# Minibinder contacts on a Methylobacter metallophosphoesterase

A tryptophan with charged neighbours marked the binding site on this target, a metallophosphoesterase family protein from Methylobacter. The first helix of a 63-residue minibinder lay against it, while the second met a nearby leucine and a loop.

Target sequence: MKKLINRLLKAKPYPTPALADDTRVYCIGDIHGRHDLLVQLLSRIRQDSAGFSGRVIMIYLGDFIDRGPQSREVIEELMRNTQPNIEYVYLRGNHEQTMLDFLHNDTVGLAWFTYGGQATLASYNAIGDKEMPNQREDFIAIQRQLLKKLPHAHYQFLKSTSFSYSIGSYFFVHAGIDPDCPLSRQKPDDLLWIRSEFTGSTKPFEKIIVHGHTITDEPELLPNRIGIDTGAYASGILTCLVLQADQQRLIQTRPE

Starting binder: MLNPRYFLEALYELGVKDVDKEEKKAFKLFKKNFFIQYPKYKELTEEELYKEFLKVKKKIKKL

All structures and outcomes here were computed predictions, and none was confirmed by experiment. Each round mutated the parent sequence, meaning the best binder up to that point. Residues belong to the binder unless identified as the target's.

## Helix 1 and the N-terminal loop

In round 1, Y6N scored far below the starting binder and was dropped. On helix 1, Y6 had rested against target T98, V108 and W193 and hydrogen-bonded to target D101. Asparagine was probably too small to span that surface, although the variant could not be placed reliably on the target.

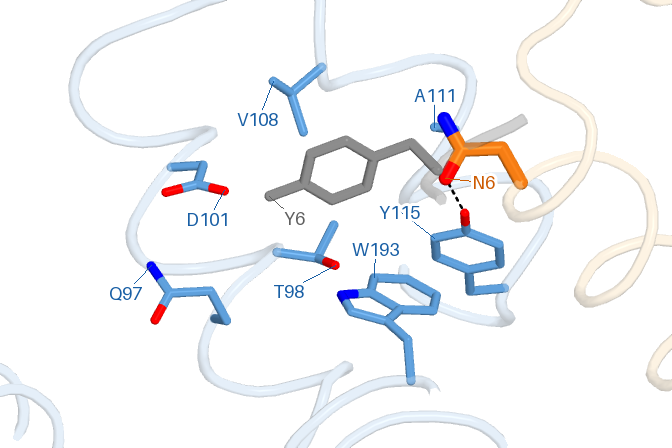
Y6N is shown with the old side chain in gray, the new one in orange and target residues, including D101, V108 and W193, in blue. In every panel, a dashed line is a polar contact in that particular model; the text counts only contacts that most of the models share.

Round 2 paired N3H with L14H, which together were predicted to impair binding and were not kept. N3, in the opening loop, had hydrogen-bonded to target D189, and L14 on helix 1 had touched target T114. The modelled pose became uncertain, and neither histidine could be blamed alone.

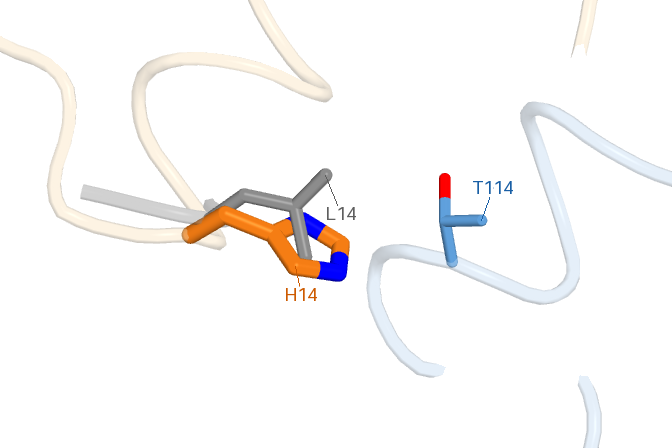
L14H is shown beside target T114.

## Both helices along target L110 to Y115

Round 3, L8K with N33Y, scored far above the parent sequence, and both mutations were carried forward. Position 8 on helix 1 had no stable target contact before or after. On helix 2, Y33 kept the asparagine's contact with target L110 and added a hydrogen bond to target T114. I36 gained target Q135, while contacts with target R136, F139 and D190 dropped out. The tyrosine's longer reach was a plausible cause of the gain, but it was not tested separately.

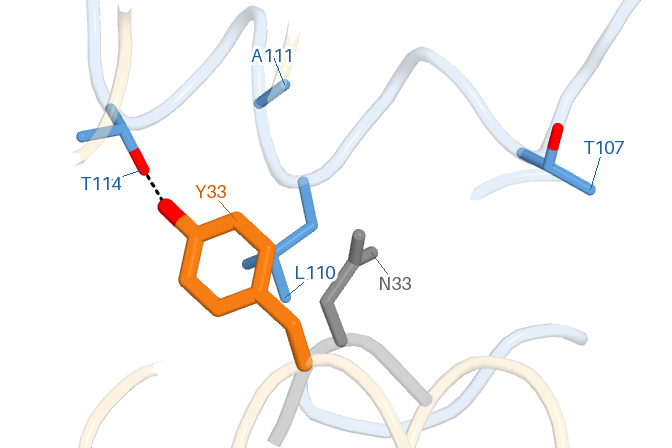
N33Y is shown with target T107, L110, A111 and T114.

E9L, in round 4, was predicted to be strongly deleterious and was discarded. E9 on helix 1 had lain against target Y115 and W193 while forming a salt bridge with target R195. No dependable pose emerged for leucine, which could offer hydrophobic surface but no partner for the arginine's charge.

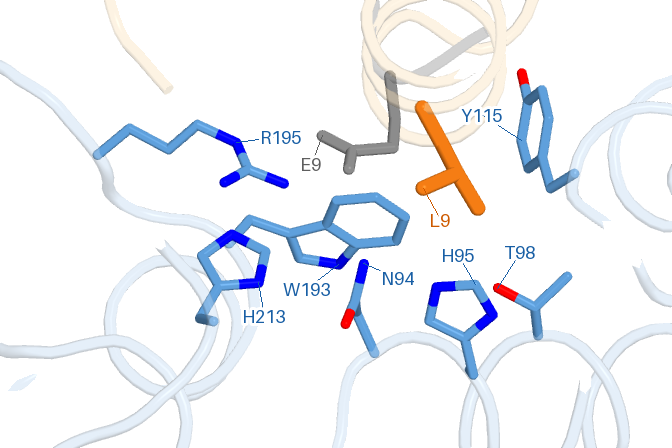
E9L is shown among target residues including Y115, W193 and R195.

Round 5 combined E9M and A10L, and by the model the variant was far less likely to bind. The parent sequence stood. Methionine could not replace the salt bridge to target R195, and leucine enlarged a side chain that had touched target T114. With the pose unresolved, the lost charge was only a likely explanation.

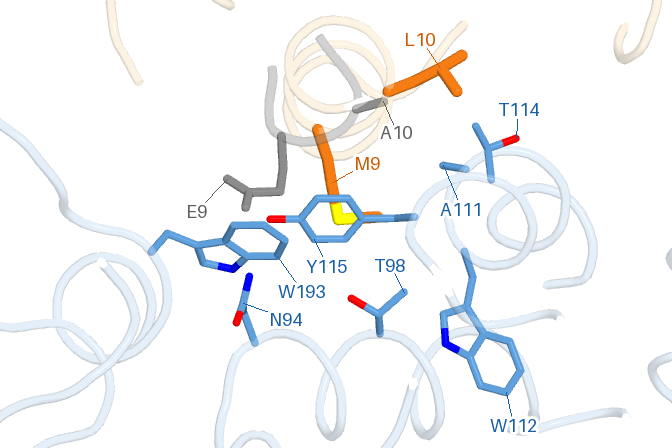
E9M and A10L are shown near target T114, Y115 and W193.

In round 6, A10F with T45S was predicted to improve binding and gave the new parent sequence. Alanine had reached only target T114, whereas F10 also covered target L110, though Y33 lost its hydrogen bond to target T114. Loop position 45 had no lasting contact in either form. Broader hydrophobic packing may have outweighed the lost bond, but the two mutations were not separated.

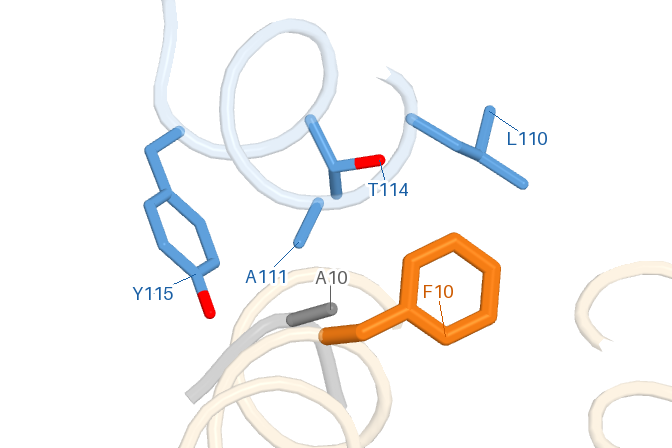
A10F is shown with target L110, A111, T114 and Y115.

## Helix 2 and the residues beyond it

I36V scored above the parent sequence in round 7 and was retained. Like isoleucine, valine sat against target L110, N134, Q135 and F139, with a main-chain hydrogen bond to the backbone of target R136. Farther away, R5 gained contact with target D189 and a salt bridge to target D190, K8 paired with target E197, and E13 left target T114. The unchanged local contacts did not explain the gain.

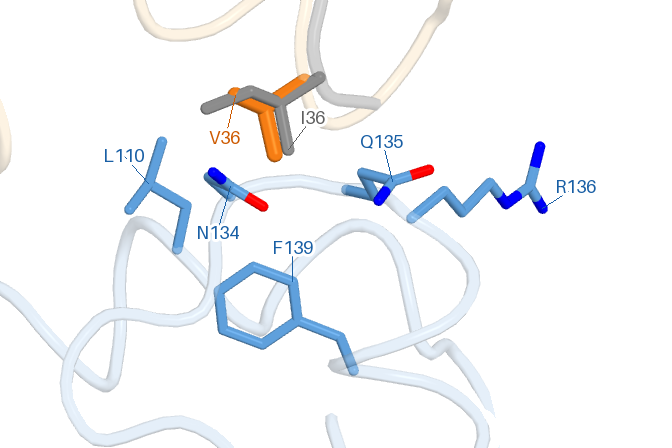
I36V is shown with target L110, N134, Q135, R136 and F139.

Round 8 introduced Y38F and P39L, a pair predicted to impair binding severely and therefore dropped. Loop residue Y38 had touched and hydrogen-bonded to target T107, while P39 on helix 3 had grazed target R136. Neither replacement held a contact. Removing the hydroxyl may have released the loop, or removing the proline may have loosened the backbone.

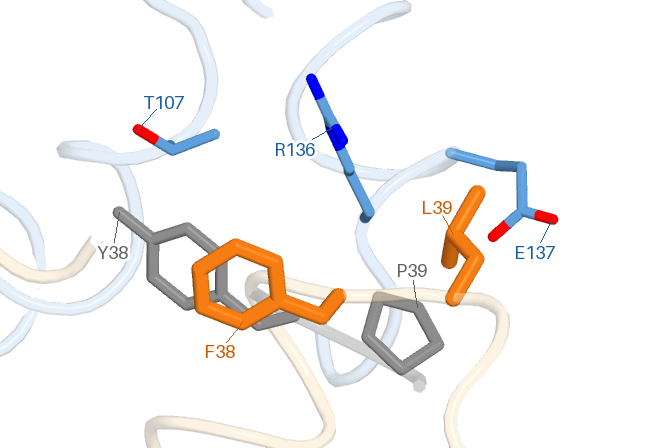
Y38F and P39L are shown with target T107, R136 and E137.

F34M, in round 9, was predicted to be beneficial and entered the parent sequence. Neither side chain at this helix 2 position engaged the target consistently. Elsewhere, R5 lost its salt bridge to target D190 and Y6 its contact with target A111, so the contacts offered no reason for the improvement.

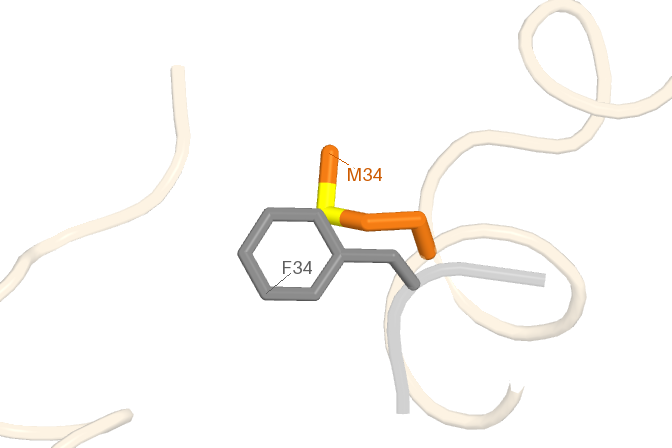
F34M is shown with no target residue near enough to draw.

## The face spanning target W193 and L110

Round 10 tested E9K, which scored far below the parent sequence and was rejected. Lysine still touched target W193, but lost target Y115 and formed its salt bridge with target D189 instead of R195. E13 also lost its pairing with target R67. A new salt bridge evidently did not compensate, suggesting that this position suited an acid facing the arginine.

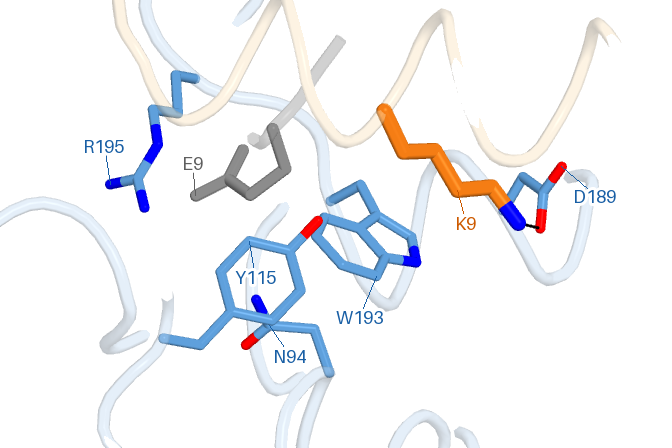
E9K is shown near target Y115, D189, W193 and R195.

In round 11, F10V with V36A was predicted to be deleterious, leaving the parent sequence unchanged. V10 touched target A111, T114 and Y115 but no longer L110. A36 kept only the main-chain bond to target R136. Y33 switched its hydrogen bond from target T107 to T114, and Q37 lost one to the backbone of target D106. Both smaller side chains withdrew from target L110, so reduced packing was a reasonable explanation.

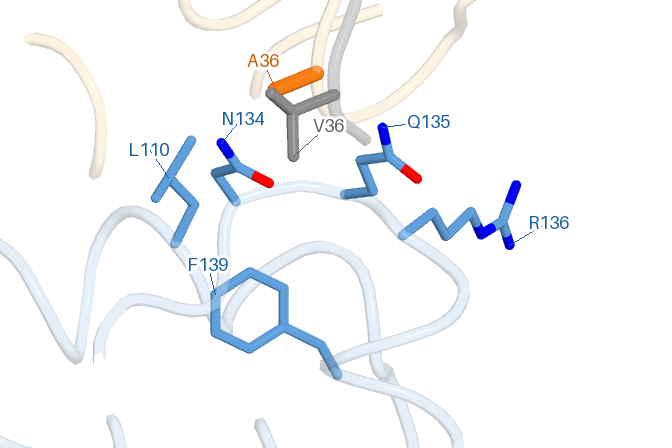
V36A is shown near target L110, R136 and F139.

Y6M with F10Y scored about level with the parent sequence in round 12 and was not adopted. M6 touched target V108 and A111 and kept its main-chain bond to target Y115, but gave up the ring's other contacts, including the hydrogen bond to target D101. Y10 added target A111 to the phenylalanine's contacts, and R5 regained target D190. Methionine's bulk may have sufficed, or those gains may have masked a loss.

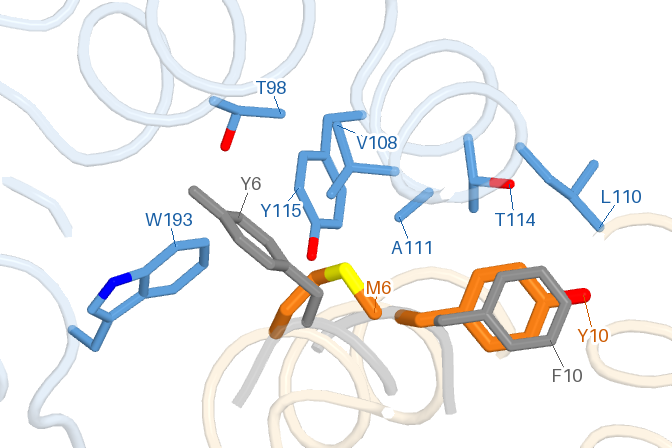
Y6M and F10Y are shown near target V108, L110, A111 and Y115.

R5Y, in round 13, was predicted to be neutral, and arginine stayed. On helix 1, both side chains lay against target D189 and W193. Tyrosine exchanged the salt bridge to target D189 for a hydrogen bond to target D190, while Y6 lost its packing against target Y115. A large side chain with a polar tip seemed adequate even without a charge.

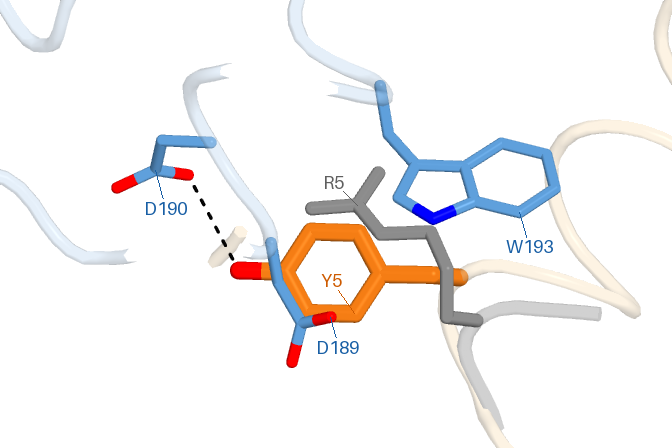
R5Y is shown with target D189, D190 and W193.

Round 14 joined Y6T to E9L, giving a variant the model rated far less likely to bind, and it was set aside. T6 retained only target V108 and the main-chain bond to target Y115. L9 still lay against target Y115 and W193 but had no salt bridge. Lost bulk and lost charge could both have contributed.

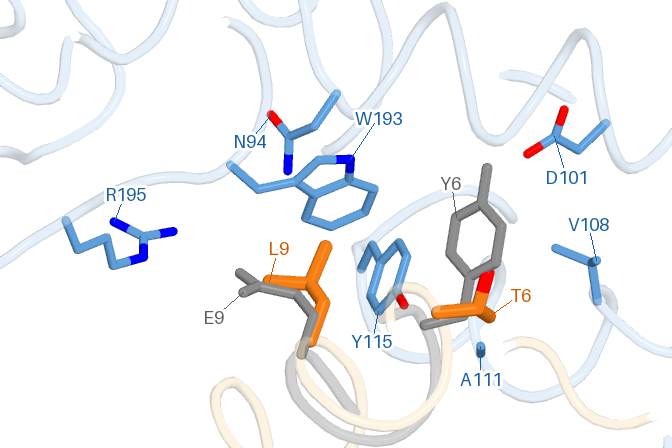
Y6T and E9L are shown near target V108, Y115, W193 and R195.

In round 15, R5K with F10N scored far below the parent sequence and was not kept. Lysine preserved the arginine's contacts with target D189 and W193. N10 left target L110 and hydrogen-bonded to the backbone of target A111, while Y33 shifted from target T107 and A111 toward T114. The resemblance to round 11 pointed to the missing ring at position 10, without isolating it.

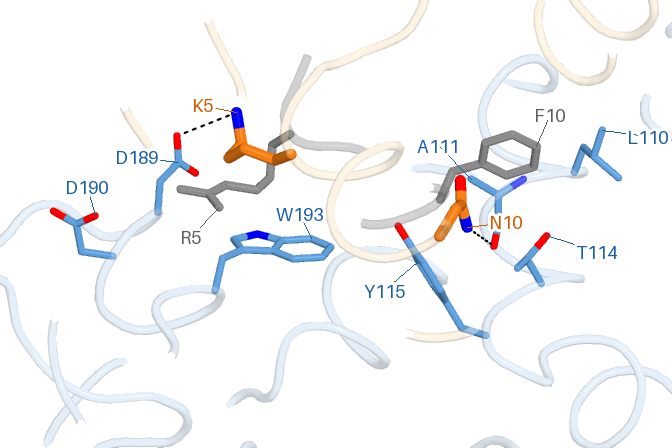
R5K and F10N are shown near target L110, A111, D189 and W193.

E13L made little predicted difference in round 16, so glutamate remained. Leucine maintained this helix 1 position's contacts with target T114 and Y115 but lost the salt bridge to target R67, while R5 gained one to target D190. The charge here appeared more dispensable than that of E9.

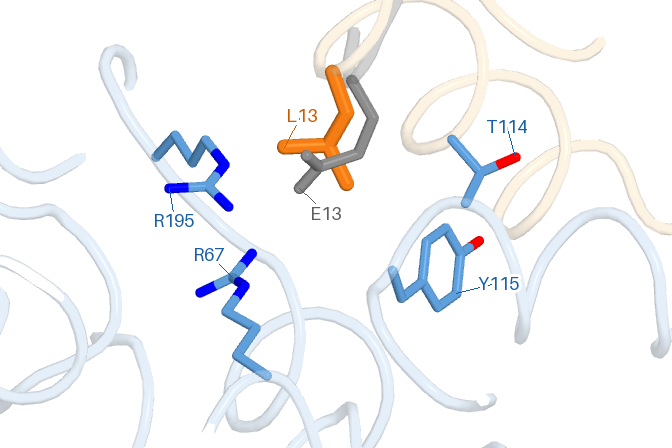
E13L is shown with target R67, T114, Y115 and R195.

Y6S, in round 17, was predicted to be strongly deleterious and was discarded. Serine hydrogen-bonded to target Y115 through both main chain and side chain, but all of the tyrosine's packing disappeared, along with the bond to target D101. A small polar group apparently could not make up for the vacated space.

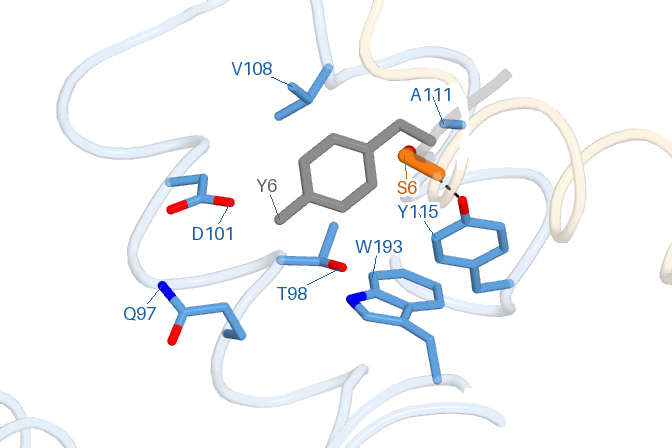
Y6S is shown near target T98, D101, V108, Y115 and W193.

Round 18 tested Y33F, which scored about the same as the parent sequence and did not replace it. Phenylalanine stayed against target L110 and A111 without the hydrogen bond to the backbone of target T107. The ring therefore seemed to matter more than its hydroxyl.

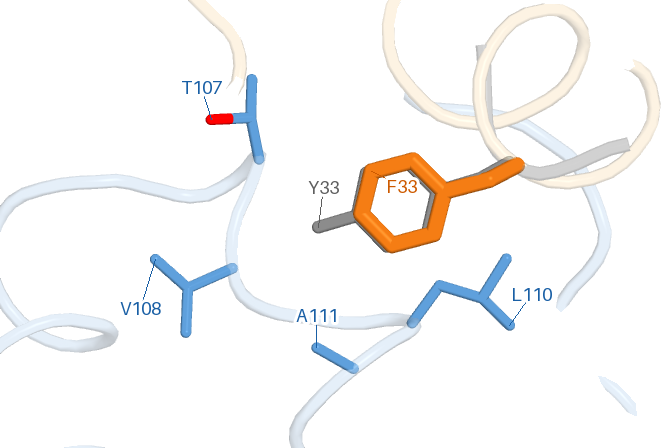
Y33F is shown with target T107, V108, L110 and A111.

## The interface as a whole

The best design came from round 9 and scored far above the start. It carried L8K, A10F, N33Y, F34M, I36V and T45S.

Final binder: MLNPRYFKEFLYELGVKDVDKEEKKAFKLFKKYMFVQYPKYKELSEEELYKEFLKVKKKIKKL

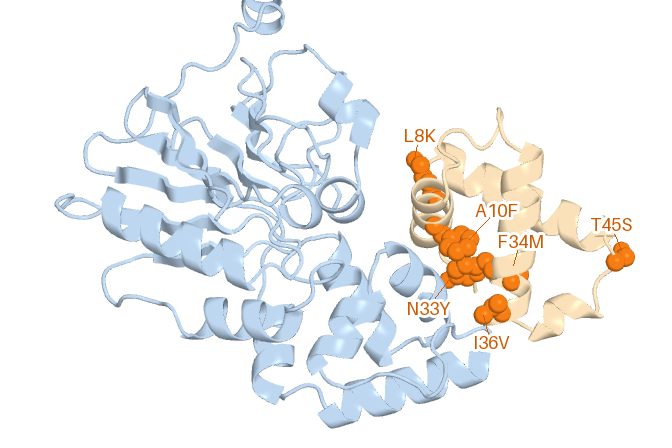
The final complex is shown with the target in pale blue, the binder in pale orange and side chains that differ from the start as orange spheres.

On helix 1, the predictions favored a bulky residue at position 6 and glutamate at position 9, facing target W193 and R195. Tyrosine served at 6, and methionine was tolerated alongside F10Y. Positions 5 and 13 were more permissive, accepting tyrosine and leucine respectively.

Around target L110, the predictions favored aromatic rings at positions 10 and 33 and valine at 36. Methionine was preferred at 34 for reasons the contacts left open. The clearest choices to avoid were small polar residues at 6 and hydrophobic or positive ones at 9. Paired mutations also argued against shrinking positions 10 and 36, placing histidines at 3 and 14, and replacing Y38 and P39 together.